Nanobody variants against prefoldin subunit 4

Target, prefoldin subunit 4 from Saccharomycetales: MAISILNKLNEERSQKNQVEVTFEDQKKINEFSKLISKKDSLTLELNKQKQEKEYLADVSLEIELIDEDELINYKISNAFIKLKQSDAVEKLEKDGELLDLEIGKLDEQMDEIDSKLSSLKTELYTKFGDNINLER

Starting nanobody binder, numbered sequentially along the chain: DVQLVESGGGLVQAGGSLGLSCAASGTSFFLATMGWYRQAPGKQREMVATSDSRDETDYADSAKGRFTISRDNAKNTVYLQMNSLKPEDTAVYYCNYVRRRGRRPNPEYWGQGTQVTVSS

In silico complex, binder last:
Amino acid sequence: MAISILNKLNEERSQKNQVEVTFEDQKKINEFSKLISKKDSLTLELNKQKQEKEYLADVSLEIELIDEDELINYKISNAFIKLKQSDAVEKLEKDGELLDLEIGKLDEQMDEIDSKLSSLKTELYTKFGDNINLER
Amino acid sequence: DVQLVESGGGLVQAGGSLGLSCAASGTSFFLATMGWYRQAPGKQREMVATSDSRDETDYADSAKGRFTISRDNAKNTVYLQMNSLKPEDTAVYYCNYVRRRGRRPNPEYWGQGTQVTVSS
Repeated sequence: MAISILNKLNEERSQKNQVEVTFEDQKKINEFSKLISKKDSLTLELNKQKQEKEYLADVSLEIELIDEDELINYKISNAFIKLKQSDAVEKLEKDGELLDLEIGKLDEQMDEIDSKLSSLKTELYTKFGDNINLER
Repeated sequence: DVQLVESGGGLVQAGGSLGLSCAASGTSFFLATMGWYRQAPGKQREMVATSDSRDETDYADSAKGRFTISRDNAKNTVYLQMNSLKPEDTAVYYCNYVRRRGRRPNPEYWGQGTQVTVSS
């Protein structure tokens, strides 16, 4: 990403009367590429946590049909333990609450990155116009 | 002790917009259906919008296309964005929480309400 952008700008600069690419411009382009990579990583993690949330919600619906005093096999990591239905529901509620908090943290990090990307896009397009492409 | 606190109500001109919020304490939204209900003077309380634990929404016919419910489980907050408001939308708006329990009674909680007045 950053190398491809810099190569394109250097090609445009060789066509006399083009905008100069400074060291500070290179730092902004590198930061943009770094933020894109971090955004991609966070998107994968967010989708993973949302899938886990859907799984816990589905399990909770199934468990609610069982009498609260019955023992059920509850999965923890790679093992099953026997819990009363009421204890399993309480654990699912707690785990779901923790997932909601984690999803919220990831969403906040994504919003912060998007804000920085928007600011960098504005600065770079203002200086370079059609000579730069920051779109994926 | 579960509390639901609505805010954002007020006076608005017909055609205008208003956003309501409801902050909850003492509970988790993970398995909850959150809802907005309203009651105009002399009328029964009626459903306006609901958002269940899978983020599936349902709207009264009078609200479709104009109102949007959303929720933020990390903040224990549910919202109602109301656009293209009409005088008949004038009511006290209540936040509602219901958590599904299998064979046990479903816990249900209500807020105190926030007044929305739409003038001609």

All structures and outcomes here are computed predictions, and none has been tested experimentally.

1. E56N in CDR2 and V98K in CDR3 leave predicted affinity essentially unchanged from the starting design. Neither position touches the target consistently, before or after, which may be why the shift toward positive charge goes unrewarded. The starting design remains the parent sequence.

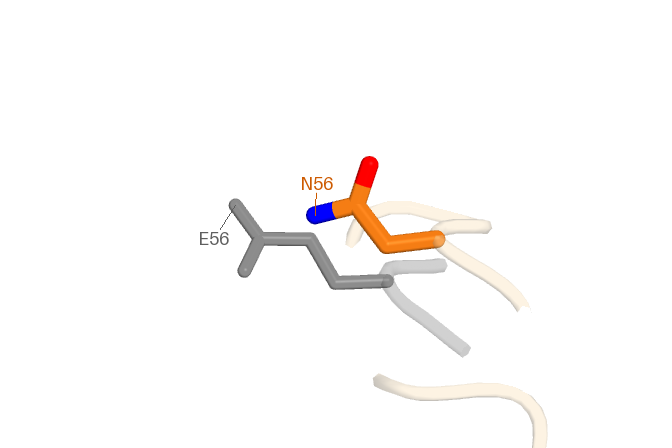
The binder's E56N swap, with no target residue near enough to draw; close-ups show old side chains in gray, new ones in orange and target residues in blue. Throughout, dashed lines are the polar contacts of just the one model drawn; a bond that most other predictions lack is treated as absent in the text.

2. F30Y in CDR1 is predicted to destabilize the complex severely. The binder's F30 rests against target K53, L56, A57 and G96. Tyrosine instead hydrogen-bonds to target S60 and the backbone of L56 and A57, and lies against E93 and G96, while binder L31 loses its contact with S60. The hydroxyl seems to displace the ring from a largely nonpolar seat, at a cost the new hydrogen bonds do not repay. F30 stays.

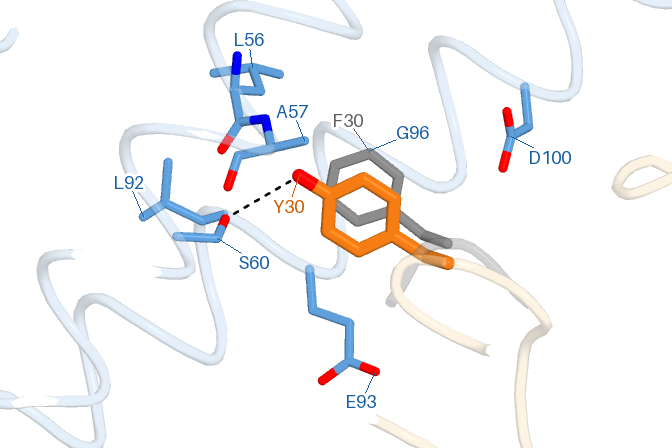
F30Y among target L56, A57, S60, E93 and G96.

3. D55N in CDR2, with R100P and N106G in CDR3, is neutral in the calculation. None of the original residues has a lasting target contact, and of the replacements only P100 grazes target E64. Binder L31 and R101 gain contacts with target E93 and E68, respectively, while F30 loses target K53. The swaps are not kept.

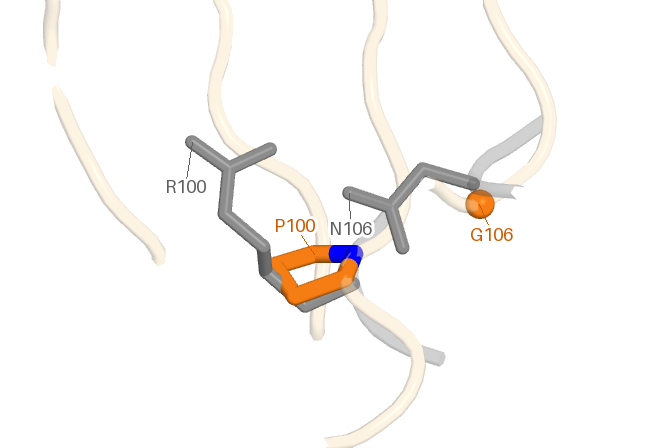
R100P and N106G, with no target residue within drawing distance.

4. With S28P, F30Q and L31V together in CDR1, predicted affinity falls sharply. In the parent sequence, S28 touches target E97, L31 touches S60 and F30 sits in its nonpolar patch. The variant cannot be placed reliably on the target. Trading the ring for a polar amide is a plausible cause, but the three swaps cannot be separated, and all are dropped.

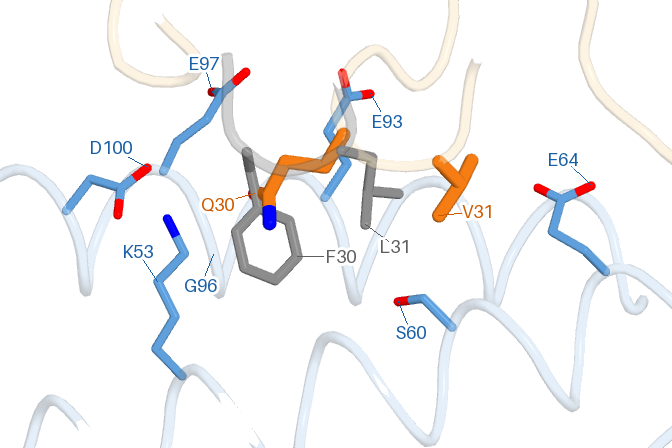
F30Q and L31V near target K53, S60, E93, G96 and E97.

5. S53K in CDR2, with V98H and G102S in CDR3, is expected to enhance affinity. Where S53 had no regular contact, the binder's new K53 forms a salt bridge with target E64, hydrogen-bonds to S60 and lies along L61. Lysine suits this helix, offering a hydrocarbon stem for the leucine and a charged tip for the polar residues. G102 only brushed target E64, whereas S102 hydrogen-bonds to the backbone of E64 and I66. H98 stays clear of the target. Elsewhere, binder F30 exchanges target A57 for L92, and R99 loses its salt bridge to E64. The credit cannot be divided, and all three swaps enter the parent sequence.

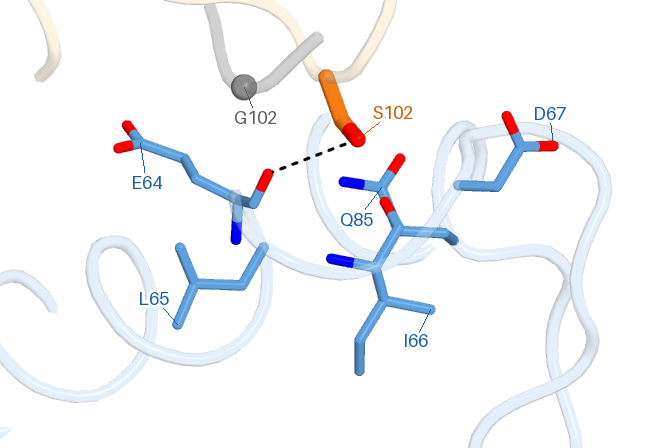
G102S beside target E64, L65, I66 and D67.

6. Predicted affinity rises with the single CDR3 swap P105R. The proline had no persistent contact, while arginine reaches E68 in an acidic target loop. Binder R100 also settles against target E64, although R101 gives up a salt bridge to E68 and S102 loses its hydrogen bond to E64. Longer reach and positive charge probably help, and removing proline may also let CDR3 adjust. R105 is carried forward.

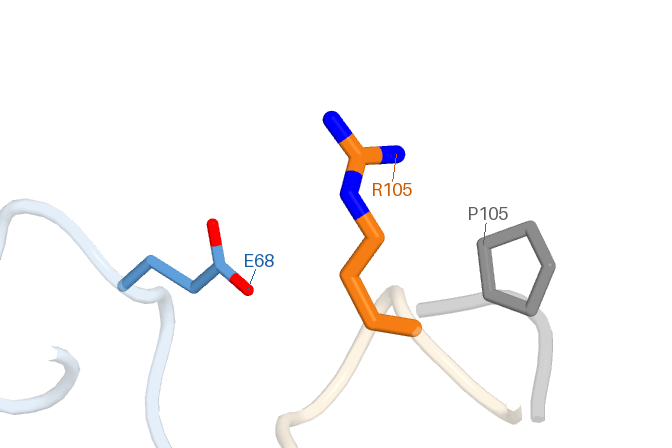
P105R next to target E68, with the previous binder superimposed on the new pose.

7. F29L in CDR1 and R54K in CDR2 are favored by the calculation. Position 29 makes no sustained target contact with either side chain. Binder K54 keeps the arginine's salt bridges to target E54 and D58 and adds a contact with A57, while L31 loses target S60. The slimmer lysine may fit the helix more closely, though an indirect effect of L29 is also possible. This variant becomes the parent sequence.

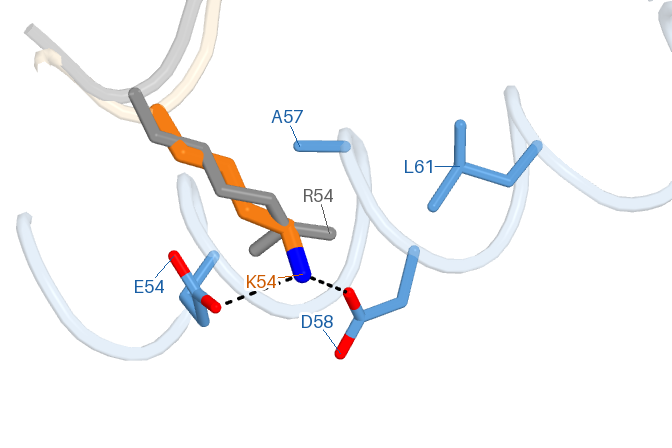
R54K facing target E54, A57, D58 and L61.

8. R100Y and R101K in CDR3 make no appreciable difference to predicted affinity. Tyrosine leans on target E64 much as R100 did. K101 retains the backbone hydrogen bond to target Q85 but lacks the arginine's contact with V89 and salt bridge to E93. Those interactions appear dispensable, at least in this pairing. The parent sequence is retained.

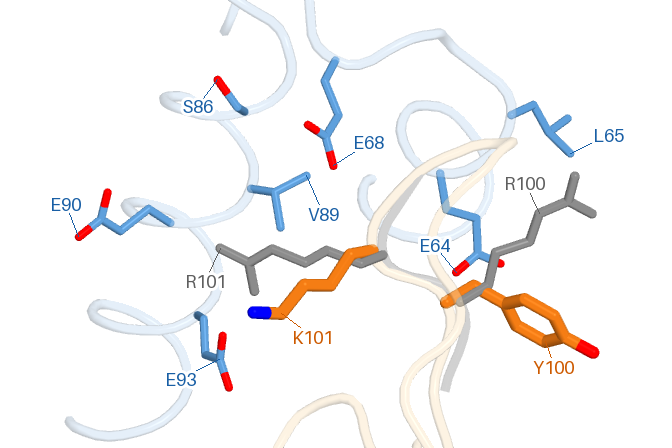
R100Y and R101K near target E64, L65, V89 and E93.

9. F30E in CDR1 with R101L in CDR3 is strongly disfavored by the calculation. No dependable binding pose emerges. Glutamate puts a negative charge where the ring met target K53, L56, L92 and G96, close to acidic E93 and E97, and leucine cannot make R101's salt bridge to E93. Since variant 8 tolerates losing that bridge, F30E is the likelier cause. Neither swap is kept.

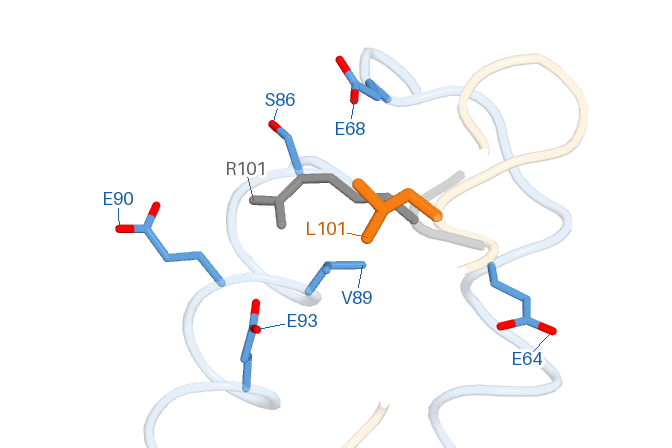
R101L near target V89, E90 and E93, with the variant overlaid on the parent's pose.

10. Predicted affinity is far lower for F30N in CDR1 combined with R101K and R104L in CDR3. The binder's placement becomes uncertain. Asparagine is a small, polar substitute for the ring, and leucine cannot form R104's salt bridge to target D67. R101K was tolerated in variant 8, so suspicion falls on the other two swaps. The parent sequence stands.

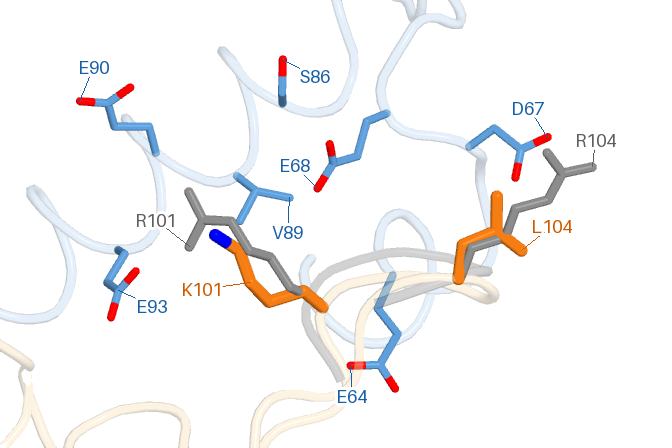
R101K and R104L near target D67, E68, V89 and E93, overlaid on the parent's pose.

11. F30N in CDR1 with Y97G in CDR3 is expected to reduce affinity greatly. No trustworthy pose is found. Binder Y97 only skims target E93, so glycine removes little direct contact, though it could loosen the base of CDR3. Losing the F30 ring is again a likely contributor, and both swaps are discarded.

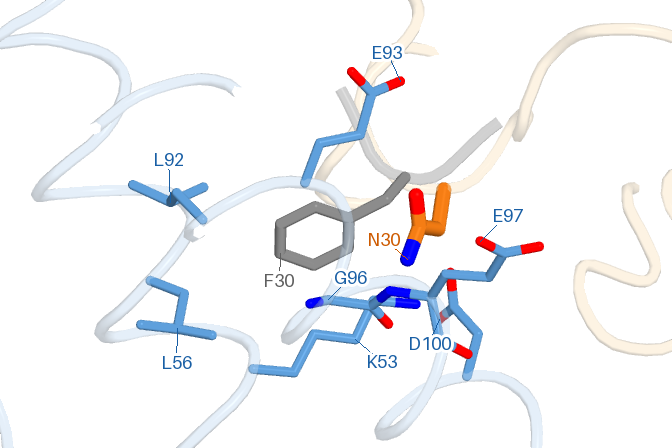
F30N among target K53, L56, L92 and G96, overlaid on the parent's pose.

12. F30D and L31V in CDR1, with R100Y in CDR3, are predicted to destabilize the complex substantially. The variant has no well-defined position on the target. Binder F30 and L31 both touched target L92, so a short acid and a smaller valine probably leave that leucine poorly covered. R100Y, at the contact with target E64, was tolerated in variant 8. None is adopted.

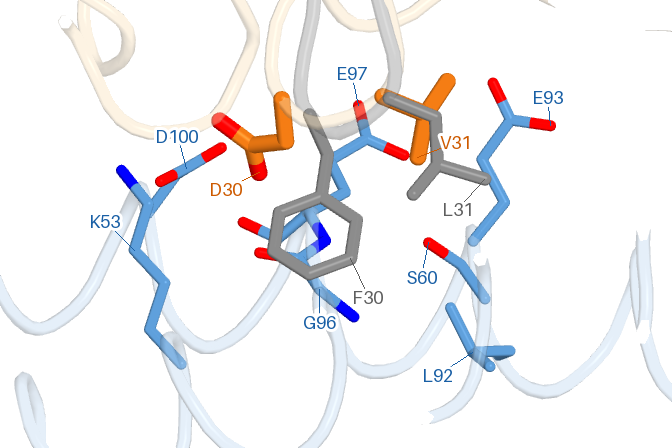
F30D and L31V near target K53, L92, E93 and G96, overlaid on the parent's pose.

13. For K53M in the binder's CDR2, predicted affinity is lower. Methionine keeps the contact with target L61 and adds A57, but loses the hydrogen bond to S60 and the salt bridge to E64. Binder R99 picks up E64, while L31, R100 and R101 each lose a contact. Because the two side chains are similar in length, this single swap suggests that the charged tip matters. The lysine stays.

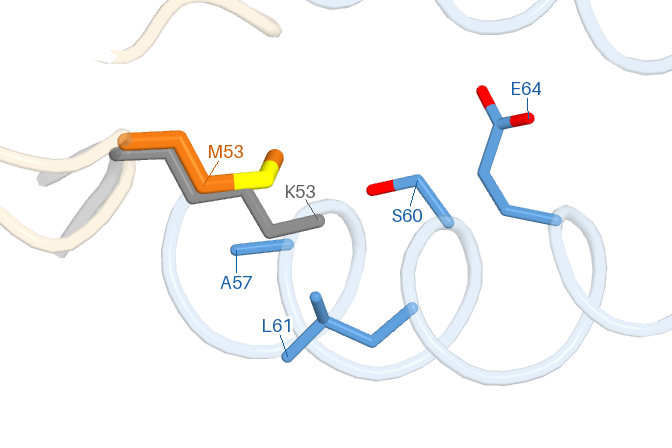
The binder's K53M swap against target A57, S60, L61 and E64.

14. N106I in CDR3 leaves predicted affinity about level. Neither side chain engages the target, and a few contacts lapse elsewhere, including binder K54 with target A57, at no evident cost. Together with variant 3, this suggests a permissive position. N106 is retained.

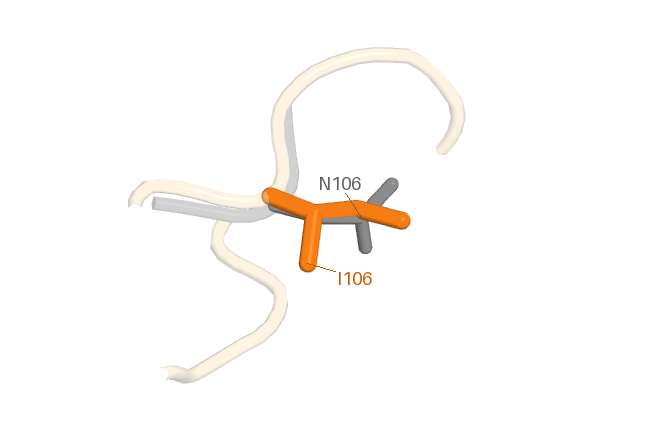
N106I, with no target residue close enough to show.

15. With F30V in CDR1 and R104V in CDR3, predicted affinity falls steeply. The calculation settles on no reliable pose. Valine is nonpolar but probably too short to span target L56, L92 and G96 as F30 does, and at position 104 it cannot pair with target D67. Either loss could contribute, and the parent sequence is unchanged.

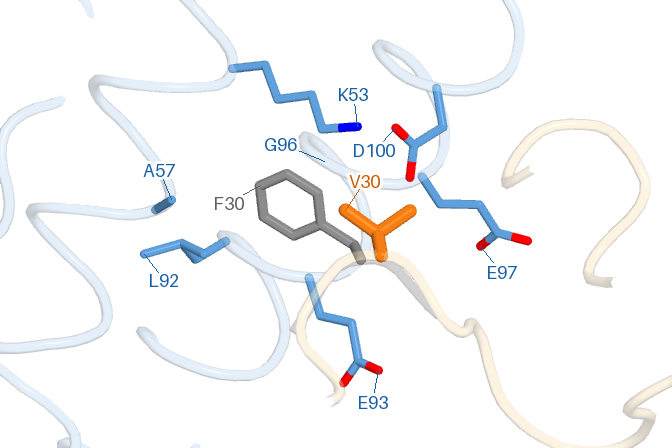
F30V near target K53, L92, E93 and G96, overlaid on the parent's pose.

16. The calculation is largely indifferent to E108D in CDR3. The swap shortens an acidic side chain that does not engage the target in either form. Only the contact between binder framework A74 and target L101 is lost, and the swap is not taken up.

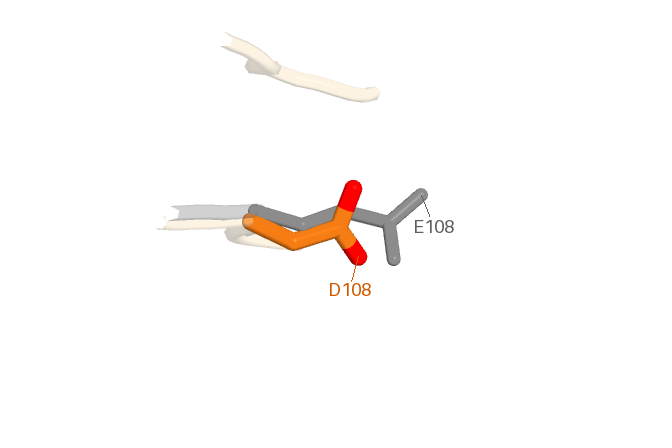
E108D, with no target residue in drawing range.

The best design is variant 7, which carries F29L, S53K, R54K, V98H, G102S and P105R. Its predicted affinity is much higher than the starting design's, and its interface is modelled with confidence.

Final sequence: DVQLVESGGGLVQAGGSLGLSCAASGTSLFLATMGWYRQAPGKQREMVATSDKKDETDYADSAKGRFTISRDNAKNTVYLQMNSLKPEDTAVYYCNYHRRRSRRRNPEYWGQGTQVTVSS

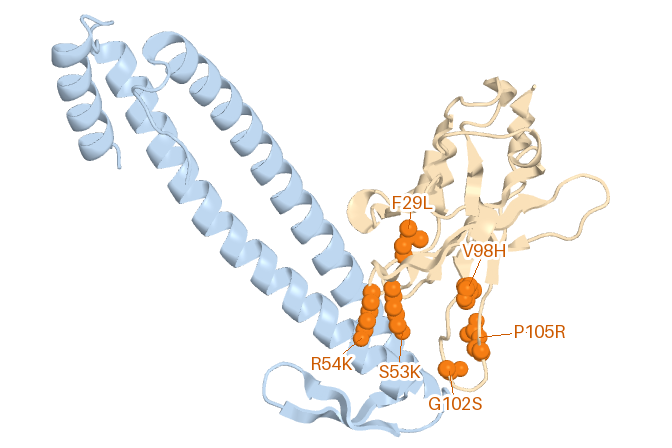
The final complex, with the target in pale blue, the binder in pale orange and side chains that differ from the start as orange spheres.

The predictions favor a nonpolar anchor accompanied by positive side chains that meet this target's many acids. The anchor is binder F30, against target K53, L56, L92 and G96, with L31 also covering L92. In CDR2, they favor lysine at binder position 53 for target S60, L61 and E64, and a basic residue at 54 for target E54 and D58. In CDR3, R99 and R101 pair with target E93, R103 hydrogen-bonds backbone to backbone with E64 and I66, and R104 and R105 pair with D67 and E68. Of these arginines, only R105 is shown to help by a single swap. Binder S28 and N73 add hydrogen bonds to target E93 and D100, though neither is tested alone.

The calculations argue most strongly against replacing F30. Every variant that does so fares far worse, although only tyrosine is tried by itself. They also disfavor exchanging binder K53 for uncharged methionine, and suggest little to gain at positions that stay off the target, such as 55, 56, 106 and 108.